Nanobody mutations against a DUF1330 domain-containing protein

An aspartate on a helix of the target, a DUF1330 domain-containing protein from Actinomycetes, sat among the CDR1 side chains of the starting nanobody, while CDR3 lay against a nearby strand. All structures and effects on binding here were computed, so they are plausible estimates rather than measurements.

Target sequence: MSDAPEGPIRLCCLLWAHGGEAEALHAYEDRVLKLISEHGGEVVHRAFADDAPGQPDEVQLFRFPDQASLDAYLSDERRTALSAERDAAVARTELFPVRF

Starting nanobody: QVQLVESGGGLVQAGGSLRLSCAASGFTFRIYDMGWYRQAPGKQRELVAAITSEGGTDYADFVKGRFTISRGNAKNTVYLQMNSLSVEDTAVYYCATLLFDTPRNPSALYWGQGTQVTVSS

Co-folded model of the target and the binder:
Amino acid sequence: MSDAPEGPIRLCCLLWAHGGEAEALHAYEDRVLKLISEHGGEVVHRAFADDAPGQPDEVQLFRFPDQASLDAYLSDERRTALSAERDAAVARTELFPVRF
Amino acid sequence: QVQLVESGGGLVQAGGSLRLSCAASGFTFRIYDMGWYRQAPGKQRELVAAITSEGGTDYADFVKGRFTISRGNAKNTVYLQMNSLSVEDTAVYYCATLLFDTPRNPSALYWGQGTQVTVSS
Repeated sequence: MSDAPEGPIRLCCLLWAHGGEAEALHAYEDRVLKLISEHGGEVVHRAFADDAPGQPDEVQLFRFPDQASLDAYLSDERRTALSAERDAAVARTELFPVRF
Repeated sequence: QVQLVESGGGLVQAGGSLRLSCAASGFTFRIYDMGWYRQAPGKQRELVAAITSEGGTDYADFVKGRFTISRGNAKNTVYLQMNSLSVEDTAVYYCATLLFDTPRNPSALYWGQGTQVTVSS
């Protein structure tokens, strides 16, 4: 009786752009989110918020089959090579486990 | 399964020292930035120190040179050496994984259960 707790890693990501950079944030995310499926992950939902004070510009729900797959995505050089674009567009990120 | 297990907390007199450890497992430790946070009763959790995967360090202003964060990638462990402790340092201390290679305002993804530090006058 040693069933592995193999459930997928399910995450919520909230992103805030620097002032005036929401389109750049969305474009950056377009590029990096395409890599998720190459690591066995899935973007379940992606929402773009209406412009209002304090709320994120983008909300994402995604999952990976295991921690190793998430780690591989996070360290993918194609993703990390875009850090200058990310820094120019993204002011704040929150990433946390969720259920769905 | 990601696990972060803090140890090394306890009761110490003001002016004393403690060394906290955080044993990590279930993820690729060397690629993550790591942090120590603390939360005193009635206060919000606050970042104490961060260390990047490359070993760069950053400290909250209240640390004032008294604490040192370090990591041993071979042991999957993060440390916080705390010197010159005062009663204001009394809190639960948490280890956390941080999200990015170059965080401007780091977000914690996984948290340990915490270790209590109590500084008596």

Numbering runs sequentially along each chain, without an antibody scheme. The aspartate, target Asp71, hydrogen-bonded to binder Thr28 and Tyr32, and target Gln67 to binder Tyr32 and Tyr110. Each step mutated the best design so far, called the parent.

Where p.Ile31Thr, p.Gly56Glu, p.Ala108Ser and p.Leu109Ala were made in step 1, predicted affinity fell steeply. Binder Ile31 had rested on target Asp71 and Ser75, and binder Leu109 on target Leu95, Phe96 and Pro97; the other two positions had little contact. The variant could not be placed reliably. Lost hydrophobic surface was a possible cause.

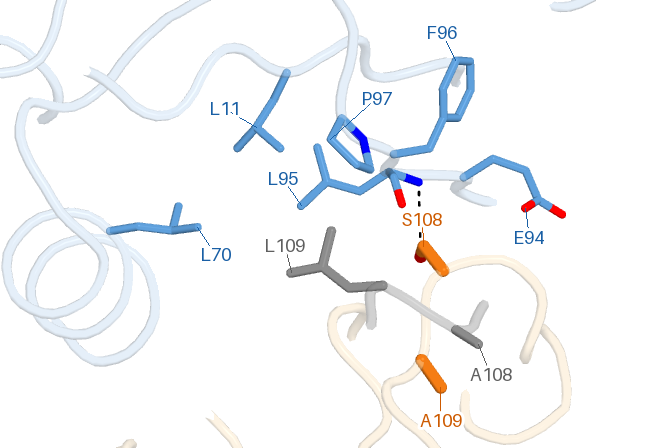
Binder p.Leu109Ala and p.Ala108Ser near target Leu95, Phe96 and Pro97, with old side chains gray, new ones orange and target residues blue. These views use one predicted model apiece and draw its polar contacts as dashes; a bond that most other predictions lack is treated as absent in the text.

Step 2 compared p.Phe27Met, p.Tyr32Glu, p.Leu99Met and p.Ser107Lys with the parent, and the prediction was far worse. No dependable complex emerged. Binder Tyr32 had hydrogen-bonded to target Gln67 and Asp71, so glutamate may have exchanged those bonds for charge repulsion, although the other three mutations also altered contacting residues.

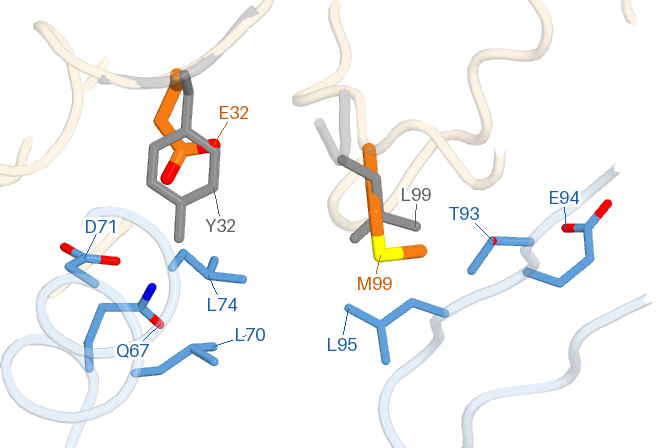
Binder p.Leu99Met and p.Tyr32Glu, overlaid on the parent's pose, near target Gln67, Asp71 and Leu95.

Step 3, on p.Thr28Asn and p.Ser107His: modelled binding went down. Binder Asn28 kept the backbone hydrogen bond to target Asp71 but lost the one from threonine's hydroxyl. Binder His107 bonded to the backbone of target Thr93 instead of target Glu94 and Leu95. A new salt bridge from binder Asp101 to target Arg86 apparently did not compensate.

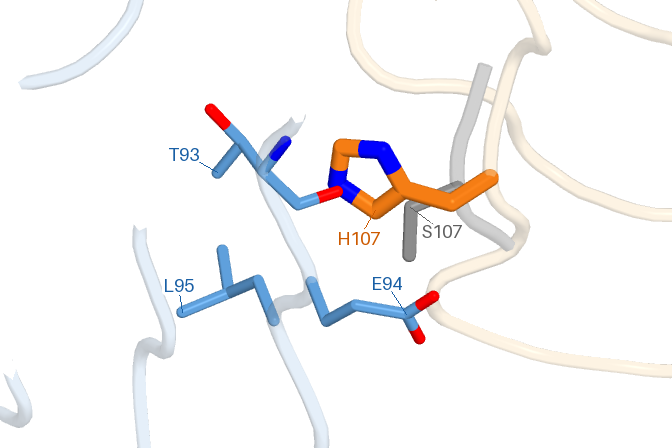
Binder p.Ser107His beside target Thr93, Glu94 and Leu95.

In step 4, p.Phe100Pro and p.Thr102Ser were flagged as making little difference to predicted affinity. Binder Phe100 had only grazed target Arg86, whereas proline met target Leu74. Binder Ser102 bonded to target Arg86, and binder Asp101 paired with target Arg79. Contacts lost between binder Ser107 and the target strand may have offset these gains. The parent stayed.

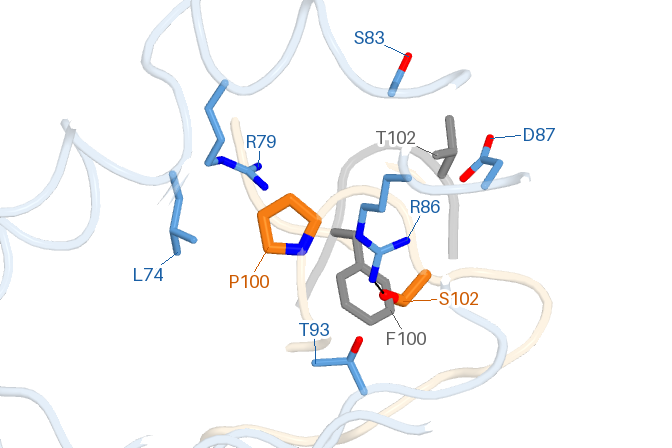
Binder p.Phe100Pro and p.Thr102Ser near target Leu74, Arg79 and Arg86.

As for p.Tyr110Ile in step 5, it greatly weakened computed affinity. Binder Tyr110 had hydrogen-bonded to target Gln67 and leaned on target Pro97, and without it the binding mode became uncertain. This lone mutation suggested that the position needed tyrosine's hydroxyl, the reach of its ring, or both.

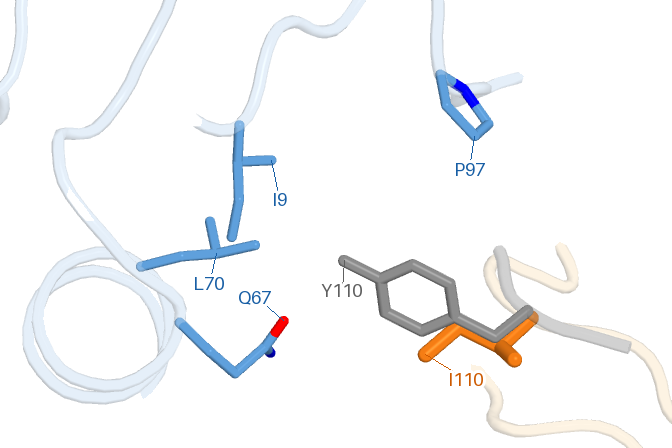
Binder p.Tyr110Ile near target Gln67, Leu70 and Pro97.

In step 6, p.Glu54Asp, p.Asp58Asn, p.Thr102Ser and p.Arg104Gly were expected to leave affinity about intact. The two CDR2 positions made no lasting contact before or after, and the two in CDR3 at most brushed the target. Binder Ser107 gained a bond to the backbone of target Thr93, but nothing was carried forward.

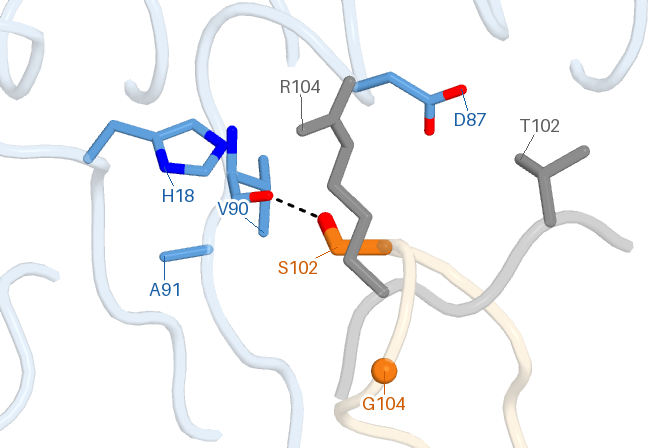
Binder p.Thr102Ser and p.Arg104Gly near target His18, Asp87 and Ala91, with the parent overlaid on the new pose.

Where step 7 introduced p.Phe27Ser and p.Tyr110Val, predicted affinity dropped sharply. Both binder rings had lain against target Gln67, and the variant found no convincing position. The result echoed step 5, though the share owed to losing binder Phe27 remained unknown.

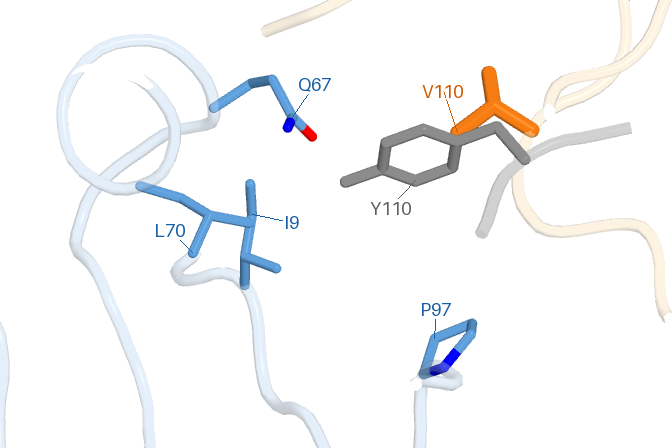
Binder p.Tyr110Val near target Gln67, Leu70 and Pro97.

Step 8 set p.Leu99Val and p.Phe100Pro against the parent, and the prediction was better. Binder Val99 kept leucine's contact with target Leu95, binder Pro100 reached target Leu74, and binder Asp101 formed salt bridges with target Arg79 and Arg86. Binder Ser107 and Leu109 gave up some strand contacts. Proline's constrained backbone may have positioned the aspartate, but it had brought no net gain in step 4, so its partner probably mattered. Both mutations were kept.

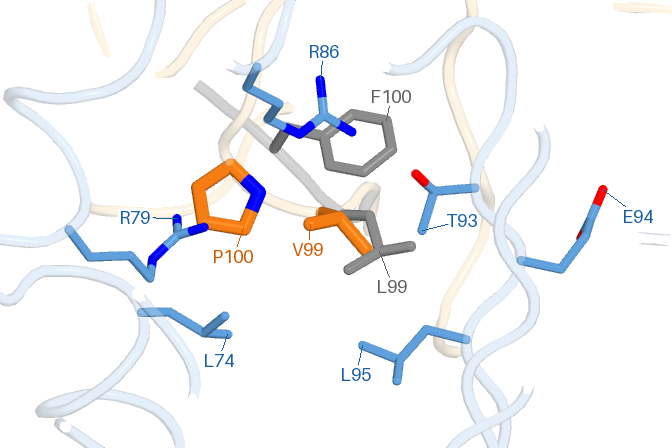
Binder p.Leu99Val and p.Phe100Pro among target Leu74, Arg79, Arg86 and Leu95.

Step 9, on p.Phe27His, p.Ile31Gln, p.Ala108Leu and p.Leu109Val: modelled binding went far down. Binder Phe27 and Ile31 had covered target Gln67 and Asp71, and binder Leu109 had touched target Leu95. More polar CDR1 side chains may have fitted poorly, but with no trustworthy structure the cause stayed open.

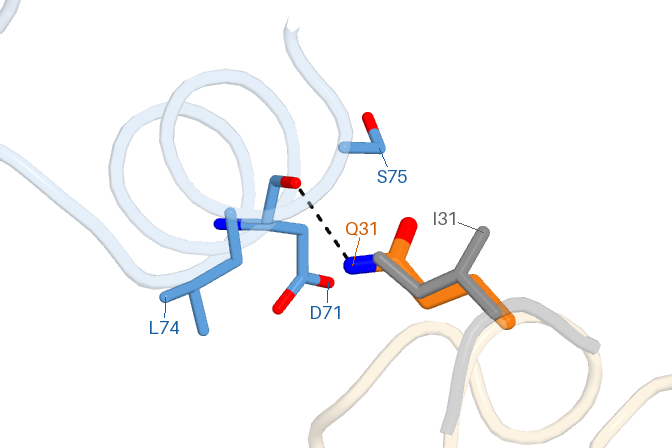
Binder p.Ile31Gln beside target Asp71, Leu74 and Ser75.

In step 10, p.Thr28His, p.Ile31Arg, p.Ser107Arg and p.Tyr110Ser were flagged for a large predicted affinity loss. They replaced residues that had hydrogen-bonded to target Asp71, Thr93 and Gln67, and the complex was left ill defined. Judging by step 5, removing binder Tyr110 might have been enough.

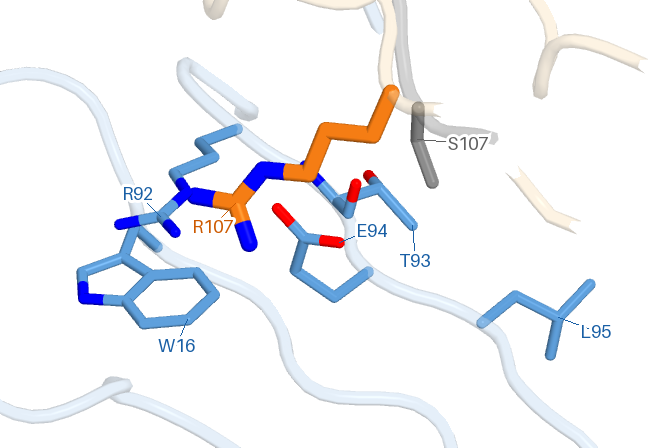
Binder p.Ser107Arg, overlaid on the parent's pose, near target Arg92, Thr93 and Glu94.

As for p.Arg104Gly in step 11, it improved computed affinity and was kept. Binder Arg104 had held no stable contact, and glycine merely skimmed target Ala91. However, neighbouring binder Pro103 settled onto target Arg86 and Val90 and made a backbone-to-backbone hydrogen bond with target Thr93, while binder Asp101 lost its bridge to target Arg79. Glycine's flexibility probably let the loop fit closer. It had shown no benefit in step 6, with a different parent and accompanying mutations.

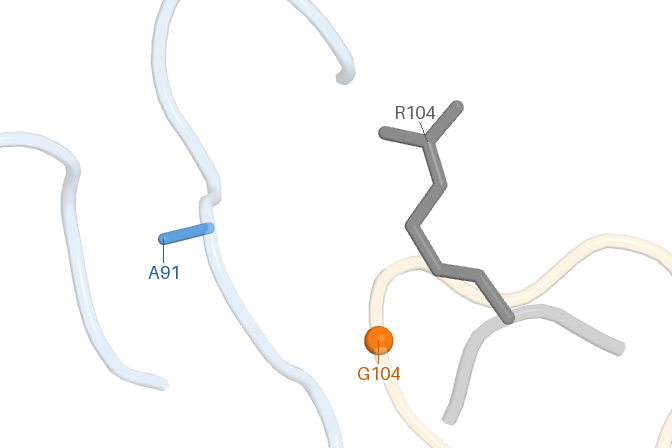
Binder p.Arg104Gly near target Ala91, with the parent overlaid on the new pose.

In step 12, p.Val99Ile, p.Pro103Glu, p.Ser107Tyr and p.Leu109Val were expected to lower affinity severely. The nanobody shifted, with binder Ile99 meeting target Leu74 instead of Leu95 and binder Pro100 losing that same Leu74 contact. In place of proline's close fit, binder Glu103 sat near target Asp87, so repulsion between like charges plausibly contributed.

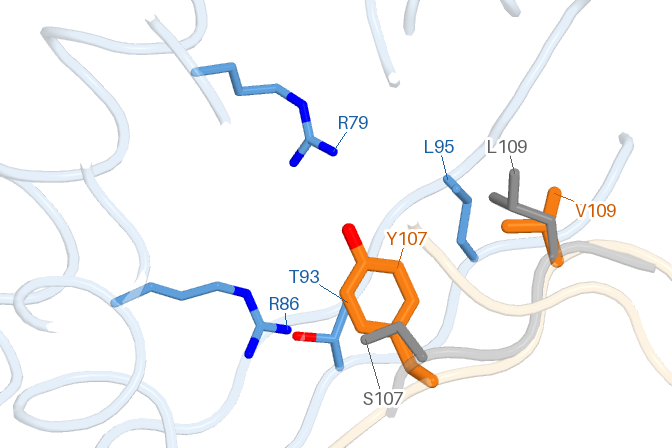
Binder p.Ser107Tyr and p.Leu109Val near target Thr93 and Leu95, with the parent overlaid on the new pose.

Where p.Gly56Arg, p.Thr102Gln, p.Pro106Asn and p.Ser107Asn were made in step 13, predicted affinity climbed. Binder Gln102 lay across target Thr93 and Leu95, where the shorter threonine had hardly reached the strand. Binder Asn107 traded serine's bonds to the target backbone for contact with target Phe96, and binder Asn105 bonded to the backbone of target Leu95. Binder Arg56 and Asn106 made no lasting contact. Better strand coverage may explain the gain, and all four were carried forward without being tested separately.

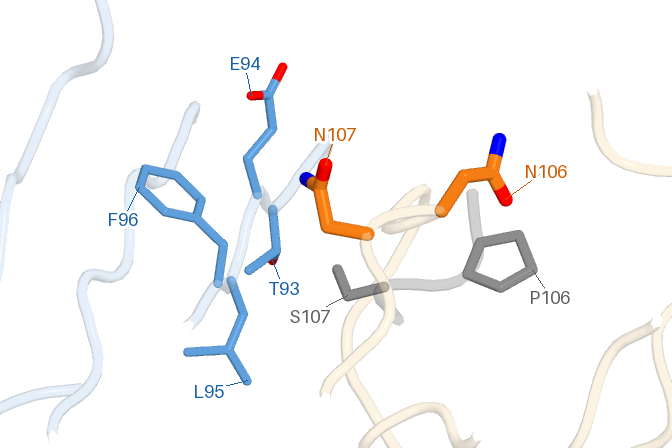
Binder p.Ser107Asn and p.Pro106Asn near target Thr93, Leu95 and Phe96.

Step 14 weighed p.Gly104Gln and p.Asn107Ile against the parent, and the prediction was far worse. The nanobody moved, bringing binder Gln104 onto target Asp87 and taking binder position 107 from target Phe96 to Thr93. Binder Val99 lost target Leu74 and Leu95. Either the loss of glycine or the branched isoleucine could have reshaped the loop.

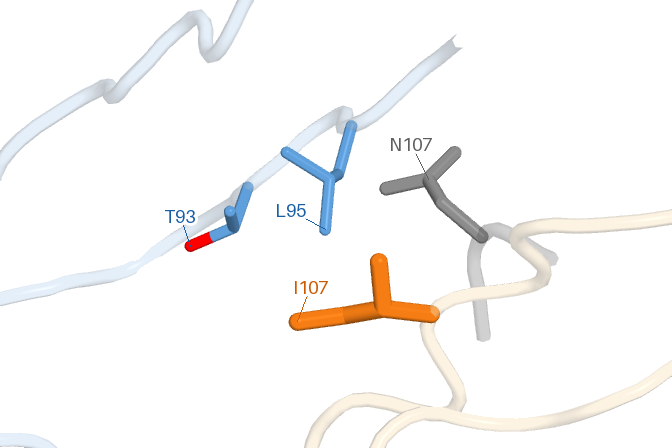
Binder p.Asn107Ile near target Thr93 and Leu95, with the parent overlaid on the new pose.

Step 15, on p.Ile31Val: modelled binding went down. Shorter by one carbon, binder Val31 touched target Leu74 and Ser75 rather than Asp71. CDR3 gained some contacts, but binder Gln102 lost its packing against target Leu95, and binder Asn105 its bond there. Isoleucine's extra length seemed to help seat both loops.

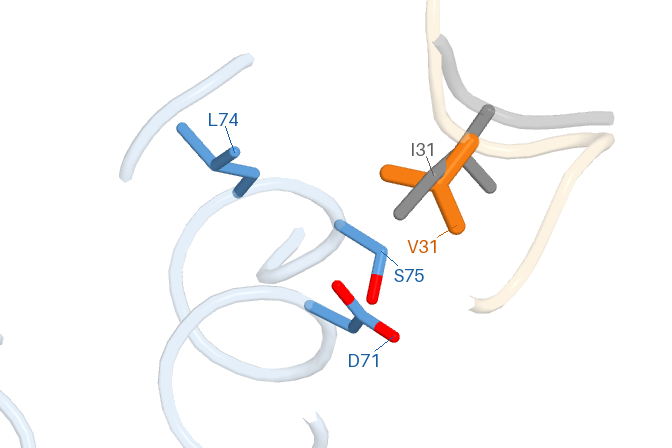
Binder p.Ile31Val beside target Asp71, Leu74 and Ser75.

In step 16, p.Thr28Arg and p.Asn107Leu were flagged for a steep fall in predicted affinity. Binder Arg28 lost threonine's side-chain bond to target Asp71 and formed no salt bridge despite its opposite charge. The nanobody shifted, and binder Leu107 left target Phe96 for Thr93, Glu94 and Leu95. Either mutation could have been responsible.

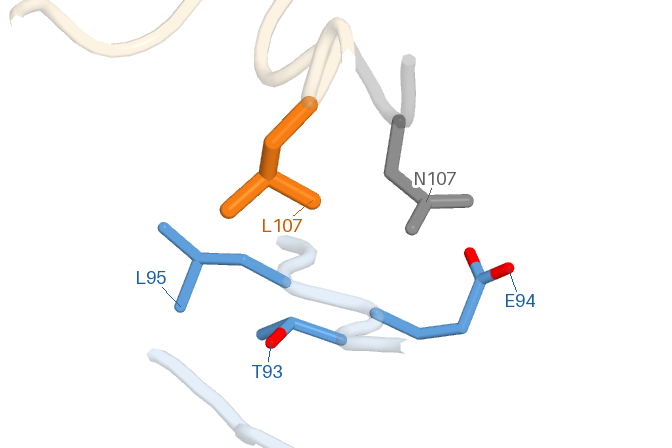
Binder p.Asn107Leu near target Thr93, Glu94 and Leu95, with the parent overlaid on the new pose.

The best design came from step 13 and was predicted to bind far better than the start. It carried p.Gly56Arg, p.Leu99Val, p.Phe100Pro, p.Thr102Gln, p.Arg104Gly, p.Pro106Asn and p.Ser107Asn, and its interface was modelled with confidence.

Final nanobody: QVQLVESGGGLVQAGGSLRLSCAASGFTFRIYDMGWYRQAPGKQRELVAAITSEGRTDYADFVKGRFTISRGNAKNTVYLQMNSLSVEDTAVYYCATLVPDQPGNNNALYWGQGTQVTVSS

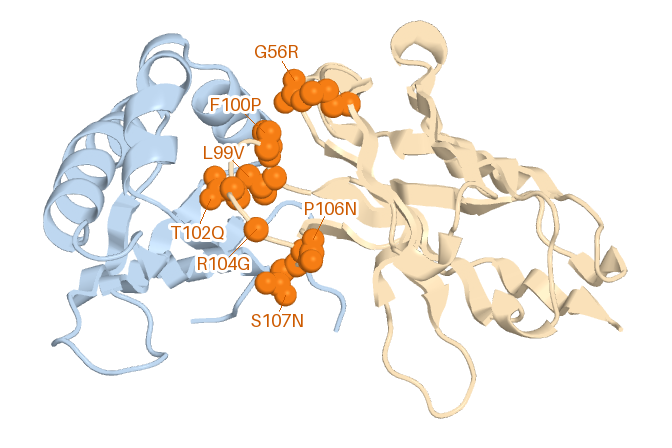
The whole final complex, with the target pale blue, the binder pale orange and side chains that differ from the start as orange spheres.

Against target Gln67 and Asp71, the predictions favored keeping the hydroxyl-bearing binder residues Thr28, Tyr32 and Tyr110, supported by hydrophobic Phe27 and Ile31. Of these, only Tyr110 and Ile31 were tested alone. In CDR3 they favored compact nonpolar Val99 and Pro100 on target Leu74, acidic Asp101 facing target Arg79 and Arg86, Pro103 followed by flexible Gly104, and the amides Gln102, Asn105 and Asn107 along the target strand from Thr93 to Phe96. They disfavored shortening binder Ile31 or replacing binder Tyr110. On the weaker evidence of combined mutations, they also argued against acids at binder positions 32 and 103, near target aspartates, and against bulky or hydrophobic side chains at binder position 107.